# Tuning a minibinder against a YokE-like PH domain

Target, a YokE-like PH domain-containing protein from Cytobacillus oceanisediminis: MFSITKADELVKSIPYSINVKNNRKDGFTVFLNPYLKKEWMMVVTAEDHLFVVINVLKDDIDLMEISSITKIPIKKRGKTCLNLNKNCDHIRLRIYEDDDIFDFSGPQFKEFILILKSSYEKSGWVAI

Starting binder, 63 residues: SVNINPFPDNEEELMEAIIYLMEKLGSSEKYSKEIAEGLSSGEDPIDVLRFVLAKALDEEDQQ

This is the structural model for those sequences.
Amino acid sequence: MFSITKADELVKSIPYSINVKNNRKDGFTVFLNPYLKKEWMMVVTAEDHLFVVINVLKDDIDLMEISSITKIPIKKRGKTCLNLNKNCDHIRLRIYEDDDIFDFSGPQFKEFILILKSSYEKSGWVAI
Amino acid sequence: SVNINPFPDNEEELMEAIIYLMEKLGSSEKYSKEIAEGLSSGEDPIDVLRFVLAKALDEEDQQ
């Protein structure tokens, strides 16, 4: 099983996310700041990958553009990839350990997280 | 792909997520077992819902 310890290292290394809750033995919730009640991102451990769900502004996401910038492919079986639901209100990201984006100290992962954080901030996020 | 948001923000989204989960419960014992284990261990029901929904979506995305 993919380690919850590695997931903890992942979410704690995100420089723009300042509140993390360990909700379960297999998952974390990440908040944009310590005062915002609304969850921004969820990280779930699976057997051999992390599954990440991120809220985004409806219709404000261009998945092709994100894929181009981050170099993460779209809709791949058994590989690190992005998916966007039909309503375009959240992104699903699957990350396998042997992919470059799994390196949370690397610029690819930081750029991905920053792009998503910026999308949410454009919505005029509000402290509670 | 499946059109369910595991972070429901309103009553309509929550009801859609619950309906989807009920369908998954009918199709697989593993989701009902995981819900039961989370609730019996004292986890917050909303966290149990969110994470079980995410696991179901992860499985759907791999098909």

The site is a set of target strands and loops, where hydrophobic M42, V44, F51 and V53 lie among charged residues such as R24, K38, E39 and R92. The binder meets it mainly through its N-terminal loop and third helix. All structures and binding changes here are computed, and none has been checked by experiment.

Each candidate alters binder residues in the parent, the best design so far. Both chains have an F51.

## 1. F51L and L57Q

Problem: In helix 3, binder F51 rests against target R24, G27, F28, M42 and V44, and binder L57 against target F51 and R92. What do F51L and L57Q do?

Solution: Predicted affinity is far lower, so the parent stays. The pose shifts, L51 reaches only target V44 and F51, and Q57 merely grazes the surface. Lost hydrophobic coverage is a likely cause, though either change could be responsible.

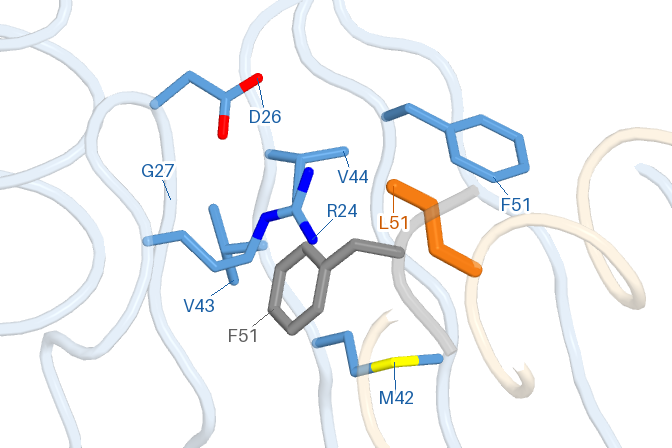
F51L near target R24, M42, V44 and F51, with the old side chain gray, the new one orange and target residues blue. Only one of the repeated predictions is pictured each time, with dashes for its possible hydrogen bonds; the text goes by what most predictions agree on, which may be fewer bonds.

## 2. A54Y and D58M

Problem: Further along helix 3, A54 touches target M42 and F51, while D58 lies against target F51 and hydrogen-bonds to H49. How do A54Y and D58M fare?

Solution: The candidate ranks far worse. Y54 meets target M42, V44 and V53. M58 gains a backbone hydrogen bond to target R94 but loses the bond to H49. That loss, or crowding by the tyrosine, may explain the drop.

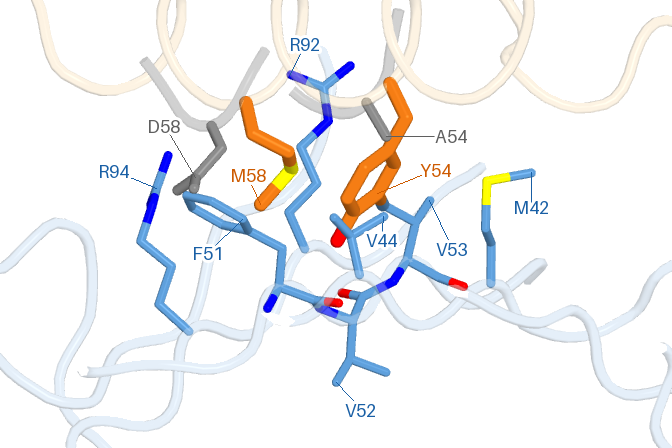
A54Y and D58M beside target M42, V44, F51, V53 and R94.

## 3. N3S and Q63W

Problem: Binder N3, in the opening loop, hydrogen-bonds to target N85 and N87 and touches K86. Terminal Q63 only brushes target R77. What follows from N3S and Q63W?

Solution: The predicted effect is negative. W63 makes a backbone hydrogen bond to target R77, but S3 loses the asparagine's bonds, probably because serine is too short to reach its partners.

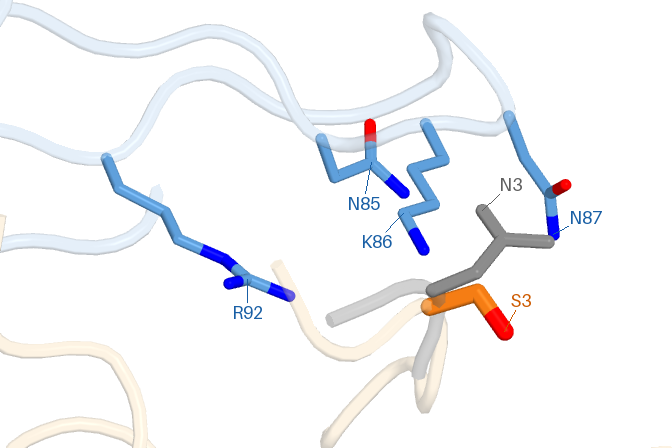
N3S beside target N85, K86, N87 and R92.

## 4. E34A and A54P

Problem: In helix 2, E34 forms a salt bridge with target R24, close to the like-charged D26. Binder A54 touches target M42 and F51. Do E34A and A54P help?

Solution: They are predicted to impair binding. A34 cannot form the salt bridge. P54 adds contact with target V44, but proline lacks the backbone NH a helix needs and may distort it.

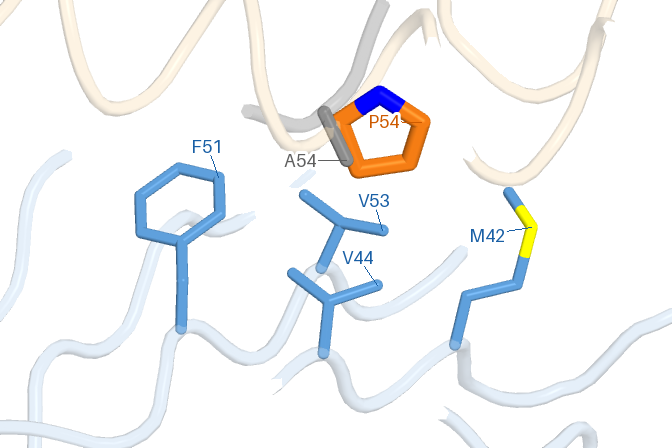
A54P among target M42, V44, F51 and V53.

## 5. S1H and V2M

Problem: At the binder's N-terminus, S1 grazes target R92, and V2 grazes N85 and R92. What happens with S1H and V2M?

Solution: This candidate ranks worse. Neither new residue holds a steady contact, and binder A54 and L57 slip off target F51. The local contacts do not explain why.

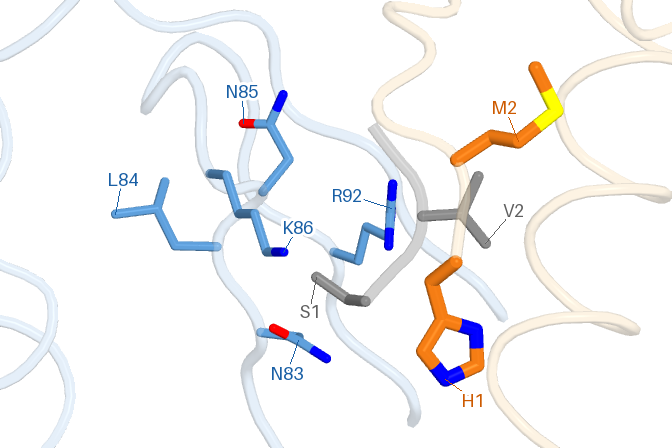
S1H and V2M near target N85, K86 and R92.

## 6. E34D and R50K

Problem: Binder E34 pairs with target R24. In helix 3, R50 pairs with target E39 and leans on M42. What is the effect of E34D and R50K?

Solution: They are predicted to improve binding, and the candidate becomes the parent. Both salt bridges and the M42 contact survive, although K50 sits near the positive target K38. Binder P8 gains a backbone hydrogen bond to that lysine. Smaller side chains with the same charges may fit more easily, but neither change is tested alone.

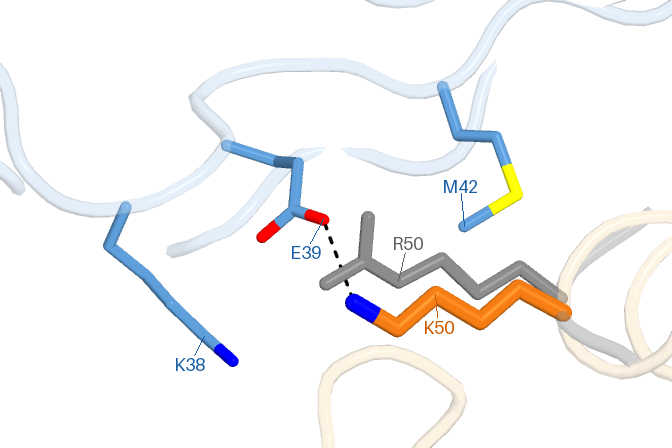
R50K beside target K38, E39 and M42.

## 7. N3T and F51Y

Problem: Binder N3 hydrogen-bonds to target N85 and N87, and binder F51 covers target N23, R24, G27, F28 and M42. How do N3T and F51Y compare?

Solution: Predicted affinity is lower. Y51 keeps most of the ring's contacts and adds hydrogen bonds to target T29 and the F28 backbone. T3 touches target K86 but bonds only through its backbone, to N87. The new bonds may not repay the cost of burying a hydroxyl, or losing the asparagine may dominate.

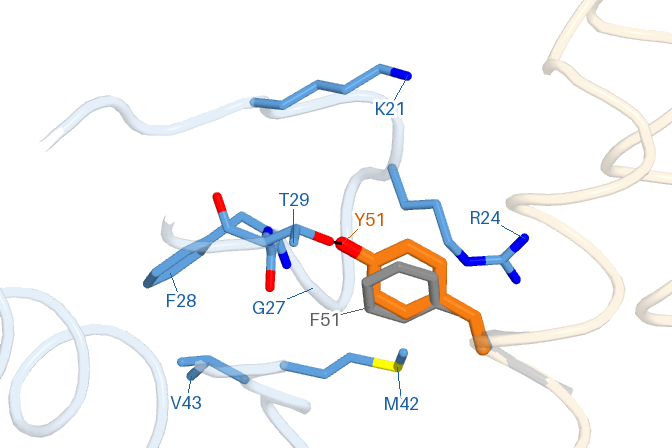
F51Y among target R24, G27, F28, T29 and M42.

## 8. K50I and L57E

Problem: Binder K50 pairs with target E39 and touches M42, while L57 lies along target R92. What do K50I and L57E bring?

Solution: The predicted effect is strongly negative. I50 keeps the M42 contact but loses the salt bridge, and the bridge from binder D34 to target R24 also goes. E57 barely reaches target R92 despite its opposite charge. With candidate 1, this suggests that position 57 prefers a hydrophobic side chain.

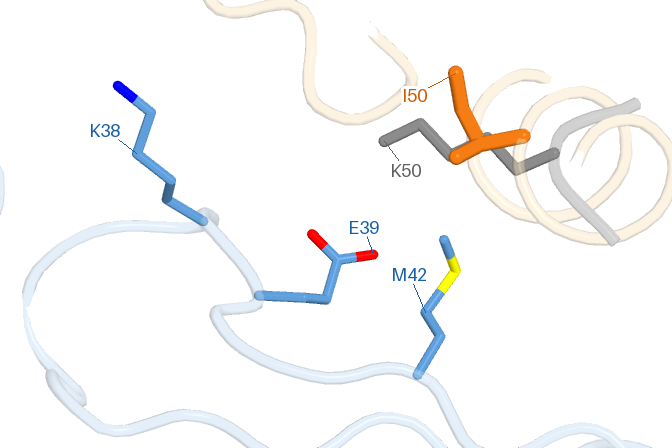
K50I beside target K38, E39 and M42.

## 9. N5K and D58Y

Problem: Loop residue N5 lightly touches target D89 and H90. Binder D58 hydrogen-bonds to target H49 and contacts F51. Where do N5K and D58Y rank?

Solution: They rank far worse. K5 rests on target D89, and Y58 keeps the aspartate's partners while adding target A46. However, the D34 salt bridge and P8 hydrogen bond vanish from the binder's contacts. The bulky ring may unsettle the wider fit.

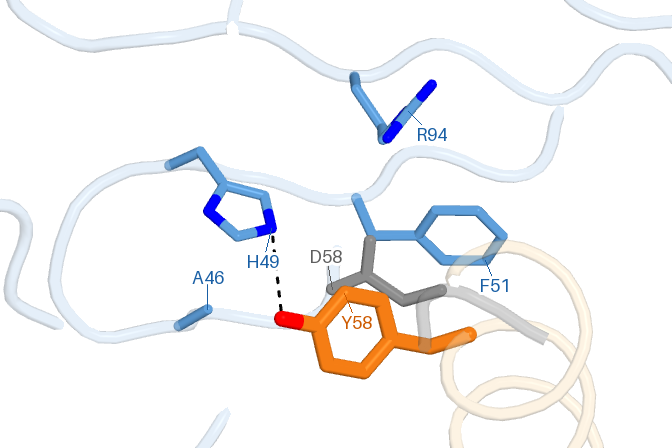
D58Y beside target A46, H49, F51 and R94.

## 10. K50P and D58K

Problem: Binder K50 pairs with target E39, and D58 bonds to target H49. What results from K50P and D58K, both in helix 3?

Solution: They are predicted to diminish binding sharply. No reliable bound arrangement emerges, so new contacts cannot be read. Proline may disrupt the helix, and lysine at 58 would bring positive charge near target R94.

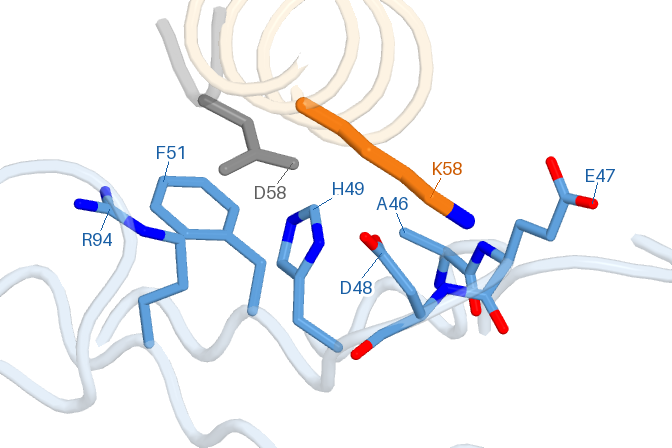
D58K laid onto the parent's pose, near target E47, D48, H49, F51 and R94.

## 11. P8V and N10T

Problem: In the opening loop, P8 hydrogen-bonds through its backbone to target K38, while N10 has no lasting target contact. What do P8V and N10T do?

Solution: The pair is predicted to boost binding and is carried forward as the new parent. V8 only skims target K38, and T10 stays clear. Neighboring binder F7 gains contact with target W40, and its backbone now bonds to K38. A freer loop may seat that ring better, though the two changes cannot be separated.

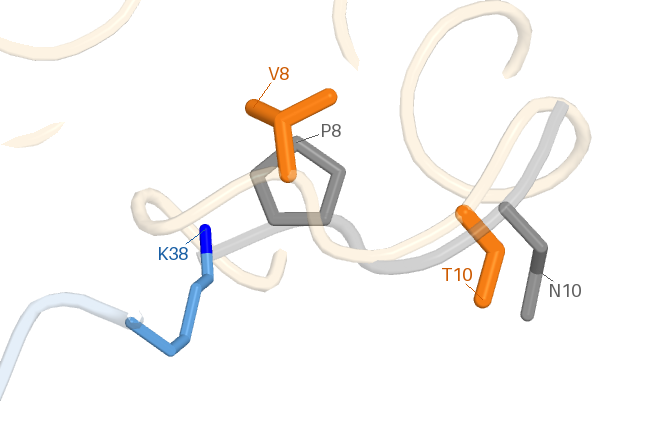
P8V and N10T near target K38.

## 12. E11P and S28D

Problem: Neither E11 in helix 1 nor S28 in a binder loop holds on to the target. Do E11P and S28D matter?

Solution: The predicted effect is about neutral, and the parent stays. Both positions remain off the interface, which probably explains their tolerance, although binder F7 loses its bond to target K38.

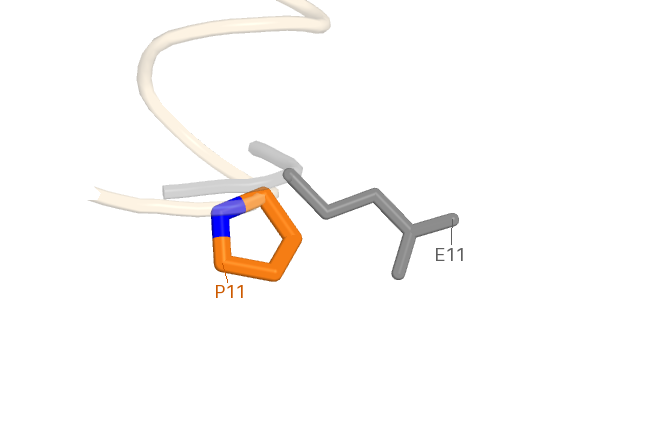
E11P, with no target residue close enough to draw.

## 13. N5Q and F51H

Problem: Binder N5 now rests on target D89, and binder F51 spans target N23, R24, G27, F28, M42 and V44. How do N5Q and F51H fare?

Solution: Predicted affinity is much lower. Q5 adds a hydrogen bond to the backbone of target D89, but H51 retains only target R24 and F28. The smaller, more polar ring seems poorly suited to covering M42 and V44.

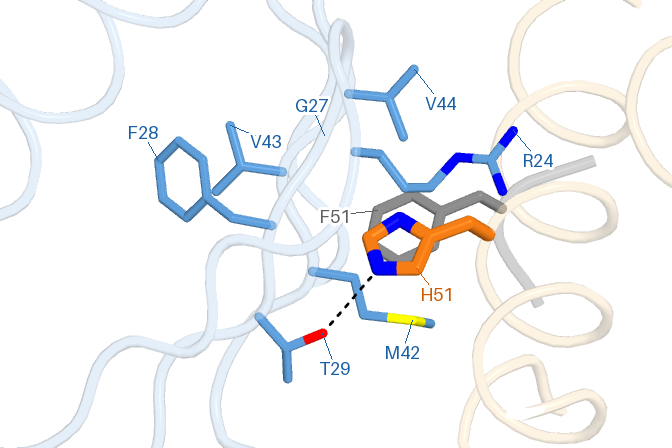
F51H among target R24, F28, M42 and V44.

## 14. E12K and L25S

Problem: E12 and L25, both in helix 1, make no steady contact with the target. What is expected from E12K and L25S?

Solution: They are predicted to impair binding. Neither new residue reaches the target. Binder F7 loses its bond to target K38, but it also does so in candidate 12, so the contacts leave this unexplained. Serine might weaken the binder's own fold.

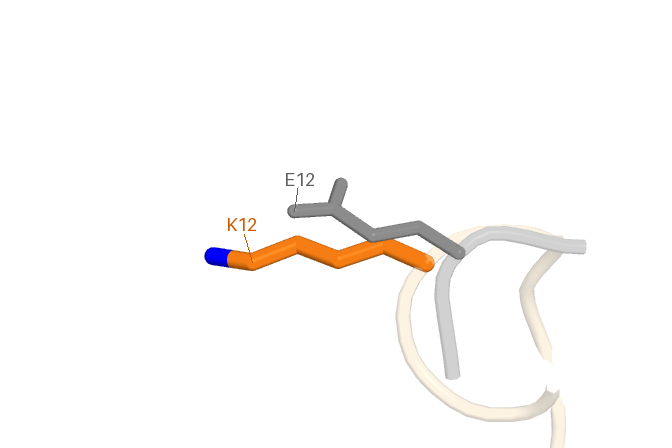
E12K, with no target residue within drawing range.

## 15. D9Q and V52K

Problem: Loop residue D9 forms a salt bridge with target K38 and touches W125. In helix 3, V52 grazes target R24. What comes of D9Q and V52K?

Solution: The candidate ranks far worse. Q9 trades its contacts for a hydrogen bond to target N55, K52 finds no partner, and binder D34 parts from target R24. Both changes make the binder more positive near basic target residues, which probably hurts.

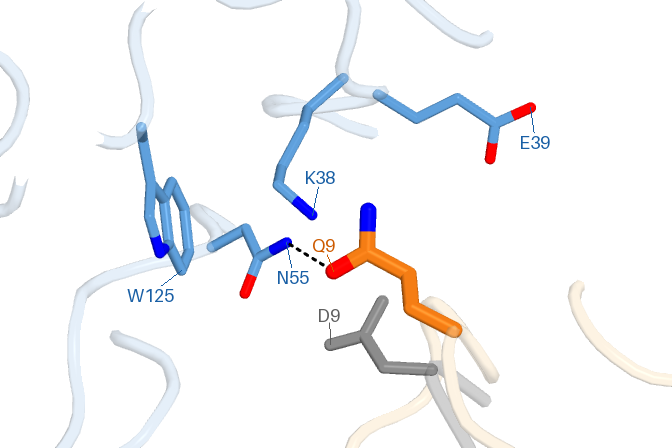
D9Q near target K38, E39, N55 and W125.

## 16. S27E and L53T

Problem: S27 in helix 1 and L53 in helix 3 have no regular partner on the target. How do S27E and L53T compare with the parent?

Solution: Predicted affinity is essentially unchanged, so the parent is kept. Neither new side chain engages the target, which likely accounts for the tie.

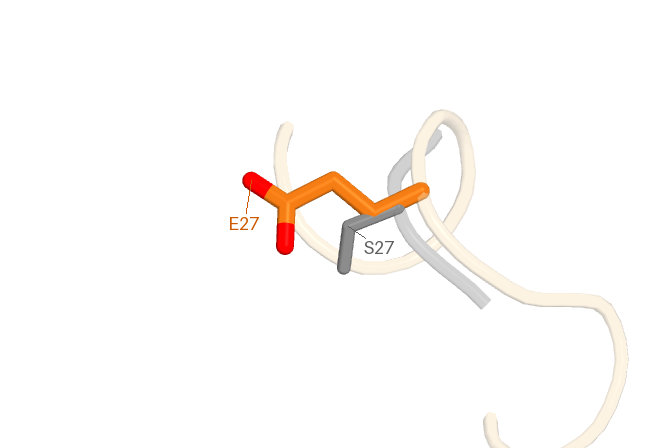
S27E, with no target residue near enough to show.

## What this target wants

The best design is candidate 11, carrying P8V, N10T, E34D and R50K. It ranks far better than the start, and its modelled interface is confident.

Final sequence: SVNINPFVDTEEELMEAIIYLMEKLGSSEKYSKDIAEGLSSGEDPIDVLKFVLAKALDEEDQQ

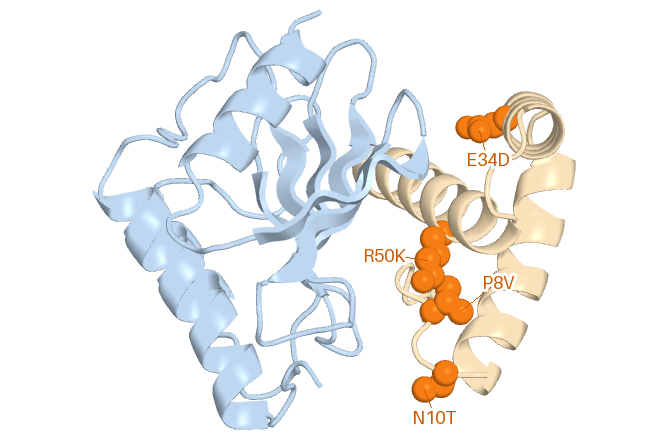
The final complex, with the target pale blue, the binder pale orange and side chains that differ from the start as orange spheres.

Because changes come in pairs, preferences at single positions are inferences. The predictions favor a hydrophobic center: binder P6 and F7 over target M42 and V53, and phenylalanine at binder position 51 across target F28, M42 and V44. They also favor a small alanine at 54 and leucine at 57.

Around that center, the favored binders match the target's charges. Binder D9 pairs with target K38, D34 with R24, K50 with E39, and D58 with R94 while also bonding to H49. Binder E43, D47, K55 and D61 add salt bridges that no candidate tests directly. Asparagine at 3 is preferred to serine or threonine, and the opening loop ranks better with V8 and T10 together.

The predictions argue against proline in helix 3, leucine, tyrosine or histidine at 51, polar residues at 57, and removing the charges at 9, 34, 50 or 58. Extra hydrogen bonds alone do not ensure a better rank, and positions away from the target are not always free to change.